# Designing a minibinder for a DUF4348 domain-containing protein from Bacteroidota

Target sequence: MRYLFTLLSLILLLNCKITIGQHVDCDKTKISNSDKFLLNEFWKKFTLAINAKNKAELSTLIKFPFTCDYCEIKTVNKTNGLYLKVTKKLFYQSQYKIFLDPKLQKIVNKENILDILSVTSENNHCHYDFSYVSIKQSKDWEGQQHFFSLKKVNGKFVITSAWTIP

Starting minibinder: MKKLKATIRRGPGEPQPATAYLVPTSPDKYGVIVEKEDGRRFLAEYNPERKRAKHTFLKLDANDKPITSPNPADSTVRYKVELEEE

Backbone model:
């Protein structure tokens, strides 16, 4: 009886360790057909808004305020620390320009969102983002990518952040 | 194999704790395996001049082998990793 309880405790601890060691399983193949449709609807509208350089249409595709780690610092909200919290007002005044990058326009016209979408497990949640090369790799530098985070809000996908690596 | 404390970050937000391992990948080269708190592991090239991992990581399977995929977006991930000497 004592030996059996000890063995059960070891098995339970191993199972807990295995469970604790597993992350939230985030996989592009597990995206629902409904969410795939909504991602494609976002991409279609985003592509049209980018091509037209239409601030108003872009703003419907963004959850404000959105976080931007490469937006202009001297308009920074003091509460952002390392990141700019871009309000709708700041977006219309200046920060919409991050969406006018010709390299972004090339990607939205060339690629399908589901082909370039990244799904990662971060902080026990599945995170969606897409990216493009903003600075090409060179002999001395690995280049830079710009990323946009996507989240479903009120039944539609919207941009929630813009960031870089490096 | 040298073990280092690290932090790992993807996107805006707080860096998370991680563990890094400097590992040989060929006779003249080292890589960095980064292990997140949930046990997942990722492999990048090590830059010895900058003493840091490069930012593009291969996802590793349970046997520490790189996962392959026809779509590179499914087999790689970019992270910012900071290494700390023990």
């Amino acid at each position: 009886m004592r030996y059996l309880f000890t063995l059960l405790s070891l098995i339970l601890l191993l199972n807990c360790k295995i469970t604790i060691g597993q992350h939230v399983d985030c996989d592009k193949t597990k995206i629902s057909n409904s969410d795939k449709f909504l991602l494609n609807e976002f991409w279609k509208k985003f592509t049209l808004a980018i091509n037209a350089k239409n601030k108003a249409e872009l703003s419907t595709l963004i959850k404000f305020p959105f976080t931007c780690d490469y937006c202009e610092i001297k308009t920074v909200n003091k509460t952002n620390g390392l990141y700019l919290k871009v309000t709708k007002k700041l977006f219309y005044q200046s920060q919409y320009k991050i969406f006018l990058d010709p390299k972004l326009q090339k990607i939205v016209n060339k690629e399908n969102i589901l082909d370039i979408l990244s799904v990662t497990s971060e902080n026990n949640h599945c995170h969606y983002d897409f990216s493009y090369v903003s600075i090409k790799q060179s002999k001395d530098w690995e280049g830079q990518q710009h990323f946009f985070s996507l989240k479903k809000v009120n039944g539609k996908f919207v941009i929630t952040s813009a960031w870089t690596i490096p | 194999m040298k073990k280092l404390k690290a932090t790992i970050r993807r996107g805006p937000g707080e860096p998370q704790p991680a563990t890094a391992y400097l590992v040989p990948t060929s006779p003249d080269k080292y890589g960095v395996i980064v292990e997140k708190e949930d046990g997942r592991r990722f492999l990048a090239e090590y830059n010895p001049e900058r003493k840091r991992a490069k930012h593009t990581f291969l996802k590793l399977d349970a046997n520490d082998k790189p996962i392959t995929s026809p779509n590179p977006a499914d087999s790689t991930v970019r992270y910012k990793v900071e290494l700390e000497e023990e």

All structures and binding effects here are computed rather than measured, and they could be mistaken.

## Around the target's Asp129, Ser121 and His23

Q: Round 1 combines R10I, K36H and K80F. Binder Arg10 forms a salt bridge with target Asp129, hydrogen-bonds to Ser118 and lies against Thr120, Glu122 and Trp163. Binder Lys36 pairs with Glu122 and bonds to the Ser121 backbone, while Lys80 bonds to the Thr164 backbone beside Ile165 and Pro166. What happens?

A: Predicted affinity falls sharply, and the starting design stays. The model cannot place the variant reliably. Losing salt bridges to an acidic patch is a plausible cause, though no single mutation can be blamed.

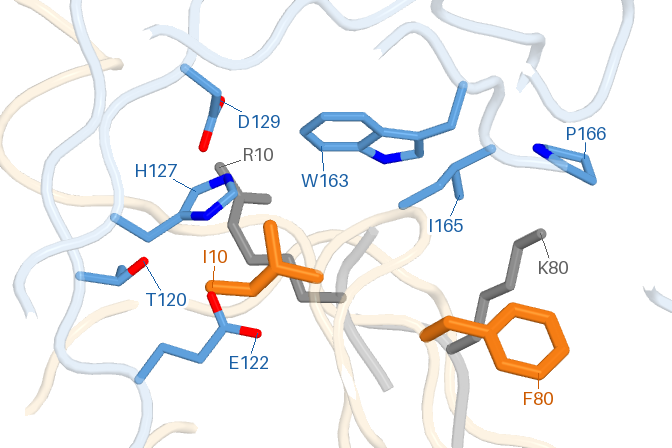
R10I and K80F near target Asp129, Trp163 and Ile165, with old side chains gray, new ones orange and target residues blue. Each close-up shows one of several predicted models, with close polar atoms joined by dashes; the text follows the consensus of the predictions, so the two can differ.

Q: Binder Arg40, on strand 4, rests against target His23 and hydrogen-bonds to it and to the Ser121 backbone. What does R40Q do in round 2?

A: It is predicted to improve binding and is carried forward. Gln40 still touches His23 and bonds to Ser121, but the His23 hydrogen bond goes, as does one between binder Arg78 and target Gln145. These losses do not explain the gain; perhaps a smaller, neutral polar group fits more comfortably.

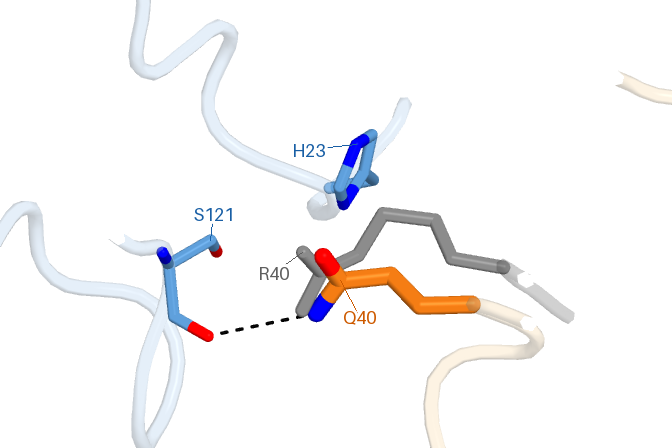
R40Q beside target His23 and Ser121.

## Binder strand 7 and its partners

Q: Binder Arg78 hydrogen-bonds to the backbone of target Glu142 and Ile165, and lies along Gln145, Phe147 and Ile165. How does R78L fare in round 3?

A: The variant is far less likely to bind, by the model, and is dropped. No dependable complex emerges. Leucine could suit the hydrophobic neighbors, but its side chain cannot donate hydrogen bonds to backbone carbonyls, which probably matters more.

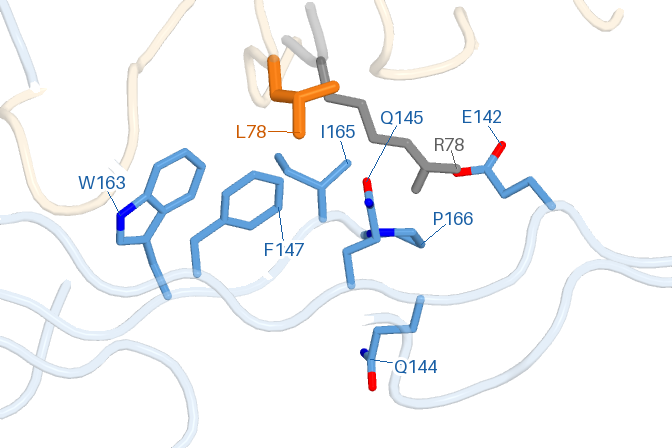
R78L among target Glu142, Gln145, Phe147 and Ile165.

Q: Round 4 tries K54Y, R78M and Y79L. Binder Lys54 grazes target Glu142, Arg78 bonds to the target backbone, and Tyr79 hydrogen-bonds to Glu122. What follows?

A: The set is predicted to impair binding severely and is rejected. Its placement is uncertain. Methionine has much of arginine's length without its hydrogen-bonding tip, and leucine lacks tyrosine's hydroxyl, so either loss could contribute.

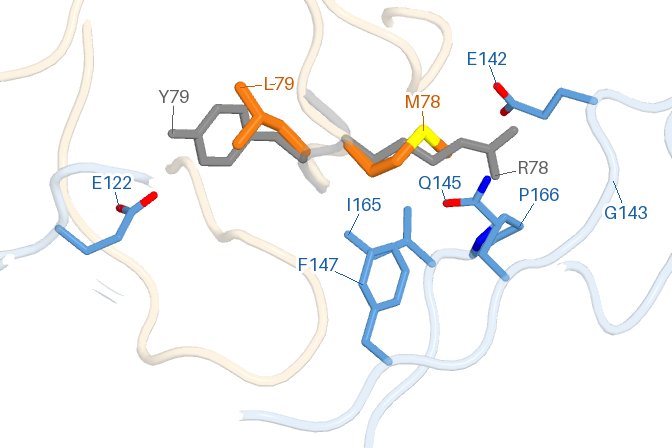
R78M and Y79L, laid onto the earlier design's pose, near target Glu122, Glu142 and Ile165.

Q: Binder Glu82, farther along strand 7, has no lasting contact with the target. What does round 5 show for E82V?

A: Predicted affinity is about level, so the mutation is not kept. Val82 also stays clear of the target, which likely explains why removing the charge matters little.

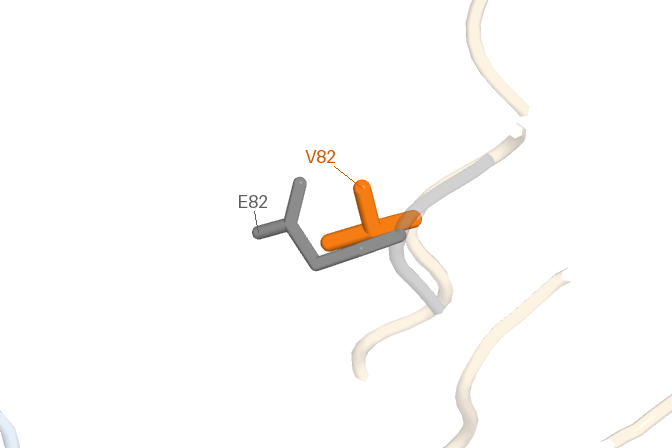
E82V, with no target residue close enough to draw.

Q: Round 6 brings R10F, R78M and K80L. Binder Arg10 pairs with target Asp129, while Arg78 and Lys80 bond to the target backbone around Ile165. How do hydrophobic replacements compare?

A: Predicted affinity drops steeply, and all are discarded. The binder settles in a different position, with Phe10 against target Thr120, Glu122 and His127, Met78 against Ile165, and Leu80 against Pro166. Nonpolar contact apparently cannot make up for the missing salt bridge and hydrogen bonds.

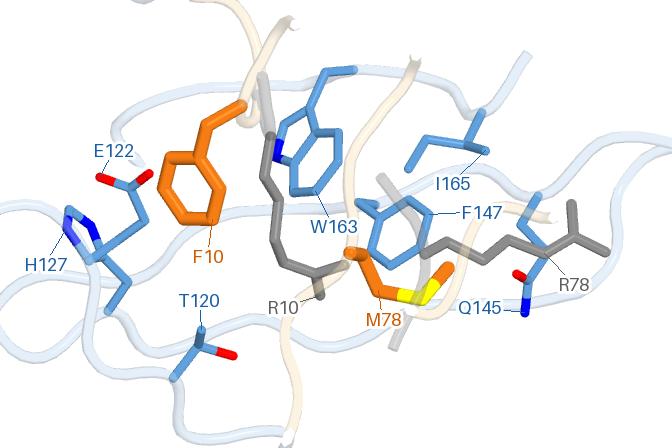
R10F and R78M near target Thr120, Glu122, His127 and Ile165.

## Binder strands 2 and 4

Q: Round 7 makes P24K on strand 2, A44S on strand 4 and P66V in a loop. None of these binder residues steadily touches the target. What is the result?

A: The variant is about as likely to bind, by the model, and is set aside. The new residues make no steady contacts either, so the interface seems indifferent to them.

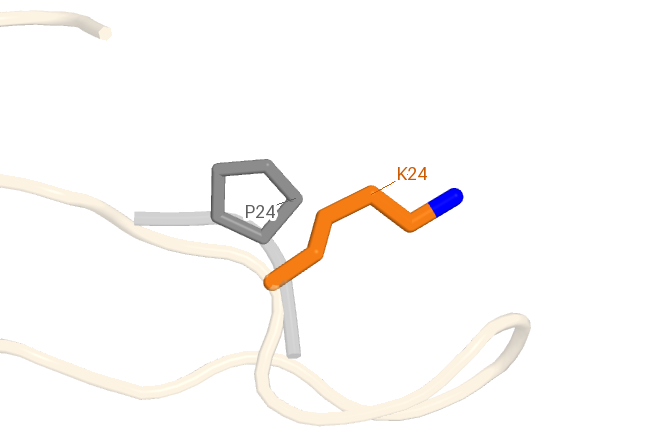
P24K, with no target residue within drawing range.

Q: Binder Thr25, on strand 2, also lacks a stable target contact. What comes of T25V in round 8?

A: Predicted binding hardly moves, and Thr25 stays. Val25 finds no partner. Elsewhere, binder Gln40 loses touch with target His23, suggesting that this contact is dispensable.

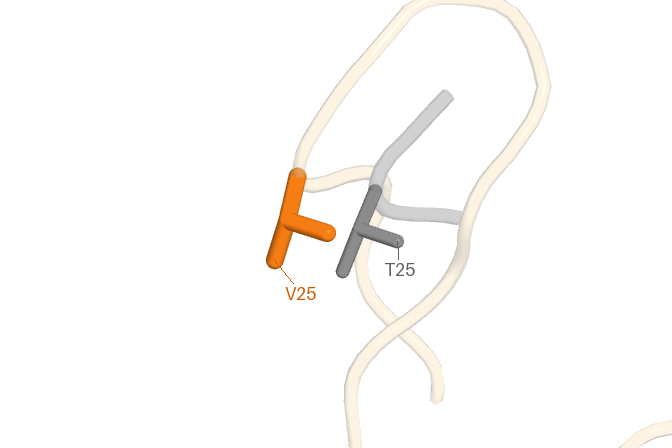
T25V, with no target residue near enough to show.

Q: Binder Gln40 leans on target His23 and hydrogen-bonds to the Ser121 backbone. What about Q40L in round 9?

A: It is predicted to impair binding, so Gln40 remains. Leu40 holds neither contact. Arginine and glutamine can both bond to Ser121 through their side chains and leucine cannot, so this site appears to prefer a polar tip.

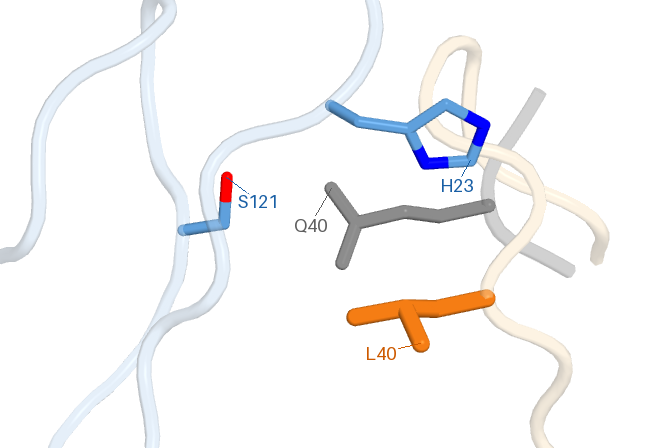
Q40L beside target His23 and Ser121.

## Around the target's Trp163 and Ile165

Q: Binder Lys80 hydrogen-bonds to the target's Thr164 backbone and lies against Ile165 and Pro166. How does K80N do in round 10?

A: Predicted affinity is essentially unchanged, and Lys80 is retained. Asn80 keeps only the Ile165 contact. Lysine's charge and hydrogen bond therefore seem optional, and losing them alone probably does not explain rounds 1 and 6.

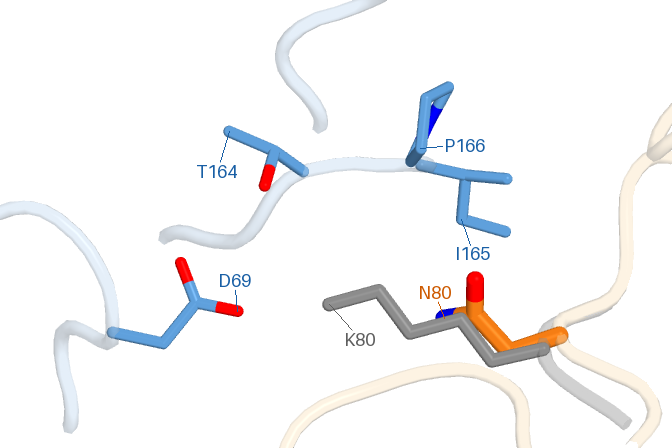
K80N near target Asp69, Thr164, Ile165 and Pro166.

Q: Round 11 changes binder loops with G11V, D38N and K54R. Gly11 only brushes target Trp163, Asp38 brushes His23 and Ser121, and Lys54 brushes Glu142. What does the model find?

A: The variant is much less likely to bind, by the model, and is abandoned. It has no trustworthy docked position, and such light contacts do not explain why. Valine might distort the loop between binder Arg10 and Pro12, but G11V is not tested alone.

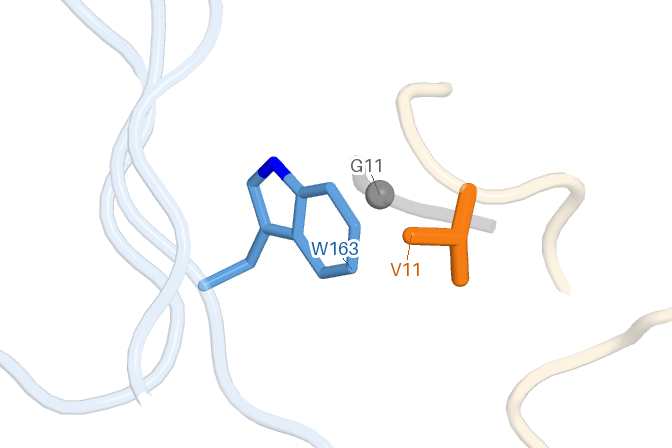
G11V next to target Trp163.

Q: Round 12 tries R78I at the binder arginine that bonds to the backbone of target Glu142 and Ile165 and lies against Phe147. How does it compare?

A: Predicted affinity falls a long way, so Arg78 stays. The model finds no convincing arrangement. Like leucine, isoleucine presumably lacks the reach and hydrogen-bond donors this site calls for.

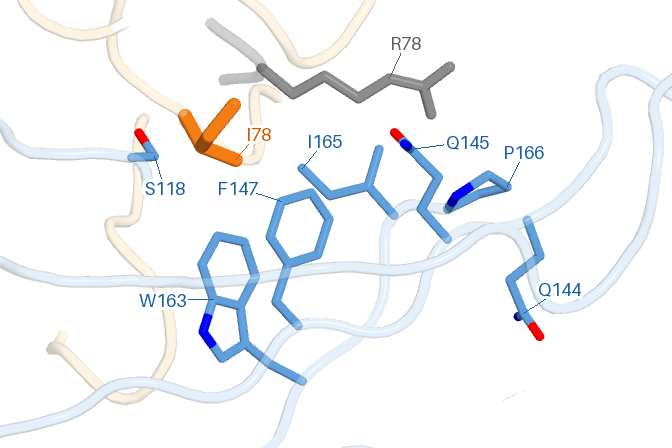
R78I among target Gln145, Phe147, Trp163 and Ile165.

Q: Binder Arg10 pairs with target Asp129, hydrogen-bonds to Ser118 and rests on Thr120 and Trp163. What does R10K do in round 13?

A: It is predicted to impair binding greatly and is not adopted. Lys10 keeps the salt bridge and Trp163 contact, but trades Ser118 and Thr120 for Glu122 and His127. Binder Val77 gains contact with Thr120 and Arg78 bonds to Gln145, while His55 and Arg78 both lose some hold on Glu142. Charge alone seems insufficient: arginine's broad, flat tip may help set the binder's position.

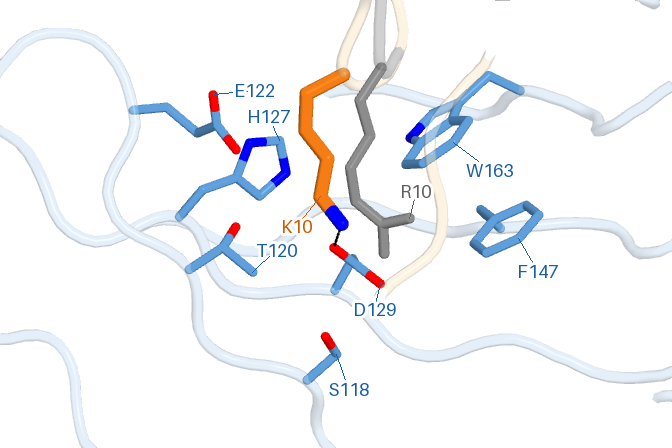
R10K near target Ser118, Glu122, His127, Asp129 and Trp163.

## From the target's His23 across to Glu142

Q: Round 14 combines D38Y, S75N and V77L. Binder Asp38, in a loop, grazes target His23 and Ser121; Ser75 has no steady partner; and Val77, on strand 7, just reaches Thr120. What happens?

A: Predicted affinity rises, and all three join R40Q in the best design so far. Tyr38 settles against target His23 and Asn124, Leu77 rests on Thr120, and Asn75 remains free. Binder Gln40 gives up its His23 and Ser121 contacts. Larger side chains plausibly fill gaps at the interface, though credit belongs to the set.

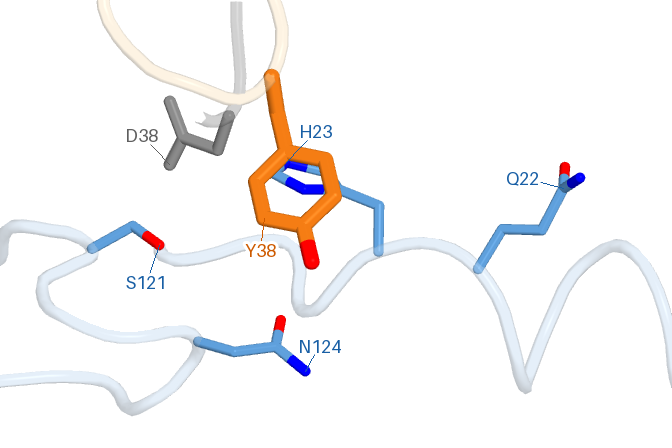
D38Y near target Gln22, His23, Ser121 and Asn124.

Q: Round 15 makes R9K, H55R and K80E. Binder Arg9 hydrogen-bonds to target Tyr83, and Lys80 to the Thr164 backbone. Binder His55 bonds to Glu142 through both backbone and side chain, and nestles against Ile165 and Pro166. What is the effect?

A: The set is predicted to impair binding heavily and is dropped. The complex becomes uncertain. Arginine may fit poorly in histidine's niche, or Glu80 may repel nearby target Asp69; the causes cannot be separated.

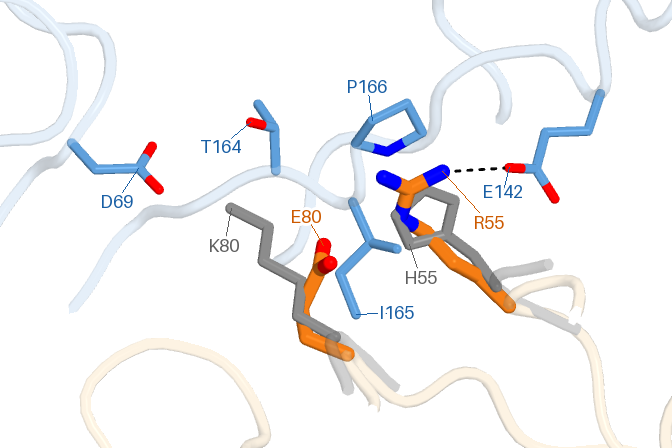
H55R and K80E near target Asp69, Glu142, Thr164 and Ile165.

Q: Round 16 tries Q16H, T56I and N71D. Binder Gln16, on strand 2, touches and hydrogen-bonds to target Asn123, while Thr56 skims Glu142 and Asn71 skims Asp115. How does it go?

A: This variant is far less likely to bind, by the model, and is rejected. No reliable placement appears. Possible reasons include disturbing the Asn123 bond and putting a negative charge near Asp115.

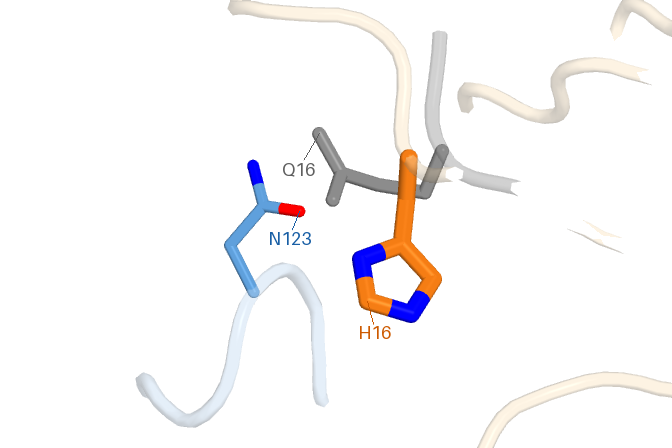
Q16H beside target Asn123.

Q: Binder Arg78 now bonds to the backbone of target Glu142, Gly143 and Ile165, and lies along Gln145 and Ile165. What does R78N give in round 17?

A: Predicted affinity plunges, and Arg78 is kept. The binder's position is unresolved. Asparagine can donate hydrogen bonds but is short and neutral. Together with the hydrophobic variants, this suggests a need for both reach and a charged, hydrogen-bonding tip.

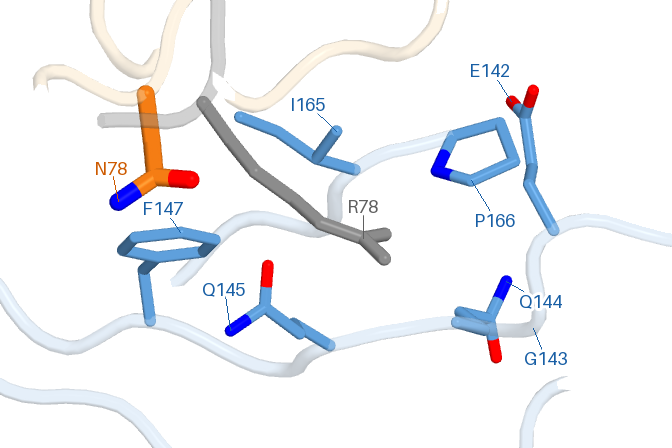
R78N near target Glu142, Gly143, Gln145 and Ile165.

Q: Binder Lys36, on strand 3, pairs with target Glu122 and bonds to the Ser121 backbone. What does K36R do in round 18?

A: Predicted binding stays much the same, and Lys36 remains. Arg36 only skims those partners, and binder Gln16 no longer lies against target Asn123. The exact geometry here seems to matter little.

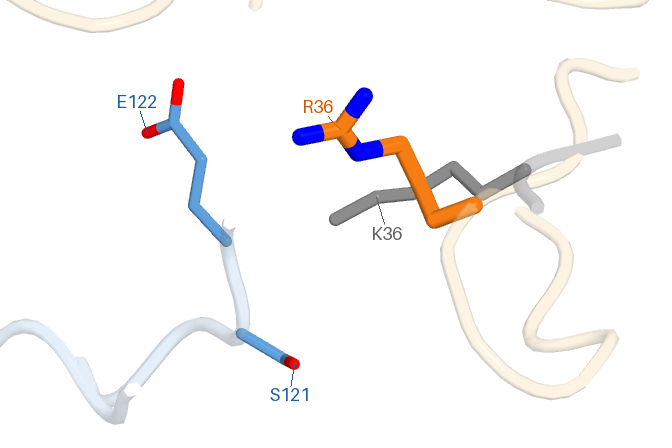
K36R beside target Ser121 and Glu122.

## What the target wants from a binder

The best design overall comes from round 14 and carries D38Y, R40Q, S75N and V77L. Its modelled interface is confident, and it is predicted to bind far better than the start.

Final sequence: MKKLKATIRRGPGEPQPATAYLVPTSPDKYGVIVEKEYGQRFLAEYNPERKRAKHTFLKLDANDKPITSPNPADNTLRYKVELEEE

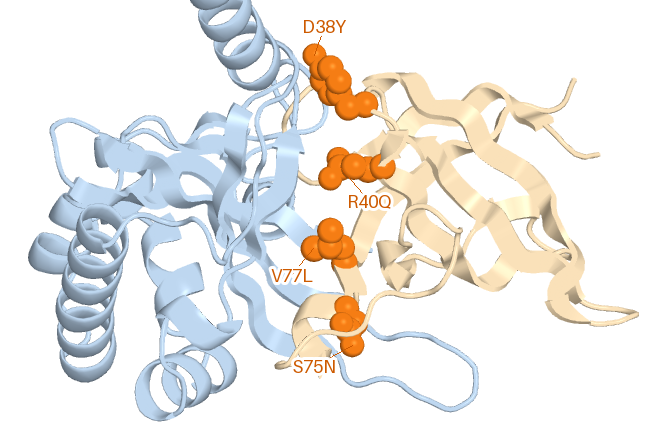
The final complex, with the target pale blue, the binder pale orange and side chains that differ from the start as orange spheres.

The predictions most clearly favor arginine at binder positions 10 and 78. Arg10 pairs with target Asp129 beside Trp163, where even lysine is a poor substitute. Arg78 reaches the backbone of target Glu142, Gly143 and Ile165, where hydrophobic or short polar replacements fare badly.

They also favor Tyr38 against target His23 and Asn124 together with Leu77 against Thr120, tested only as a set with Asn75. At binder position 40, glutamine does better than arginine or leucine, although its contacts fade once that set arrives.

Other binder contacts persist without being tested alone: Arg9 with Tyr83, Pro12 against Tyr83 and Trp163, Gln16 with Asn123, His55 with Glu142, and Asp74 with Lys28. Preserving these, along with Gly11, is the cautious choice. Position 36 tolerates arginine, position 80 tolerates asparagine, and the changes confined to positions away from the target offer no predicted gain. Above all, the predictions argue against trading the binder's anchoring polar contacts for hydrophobic bulk.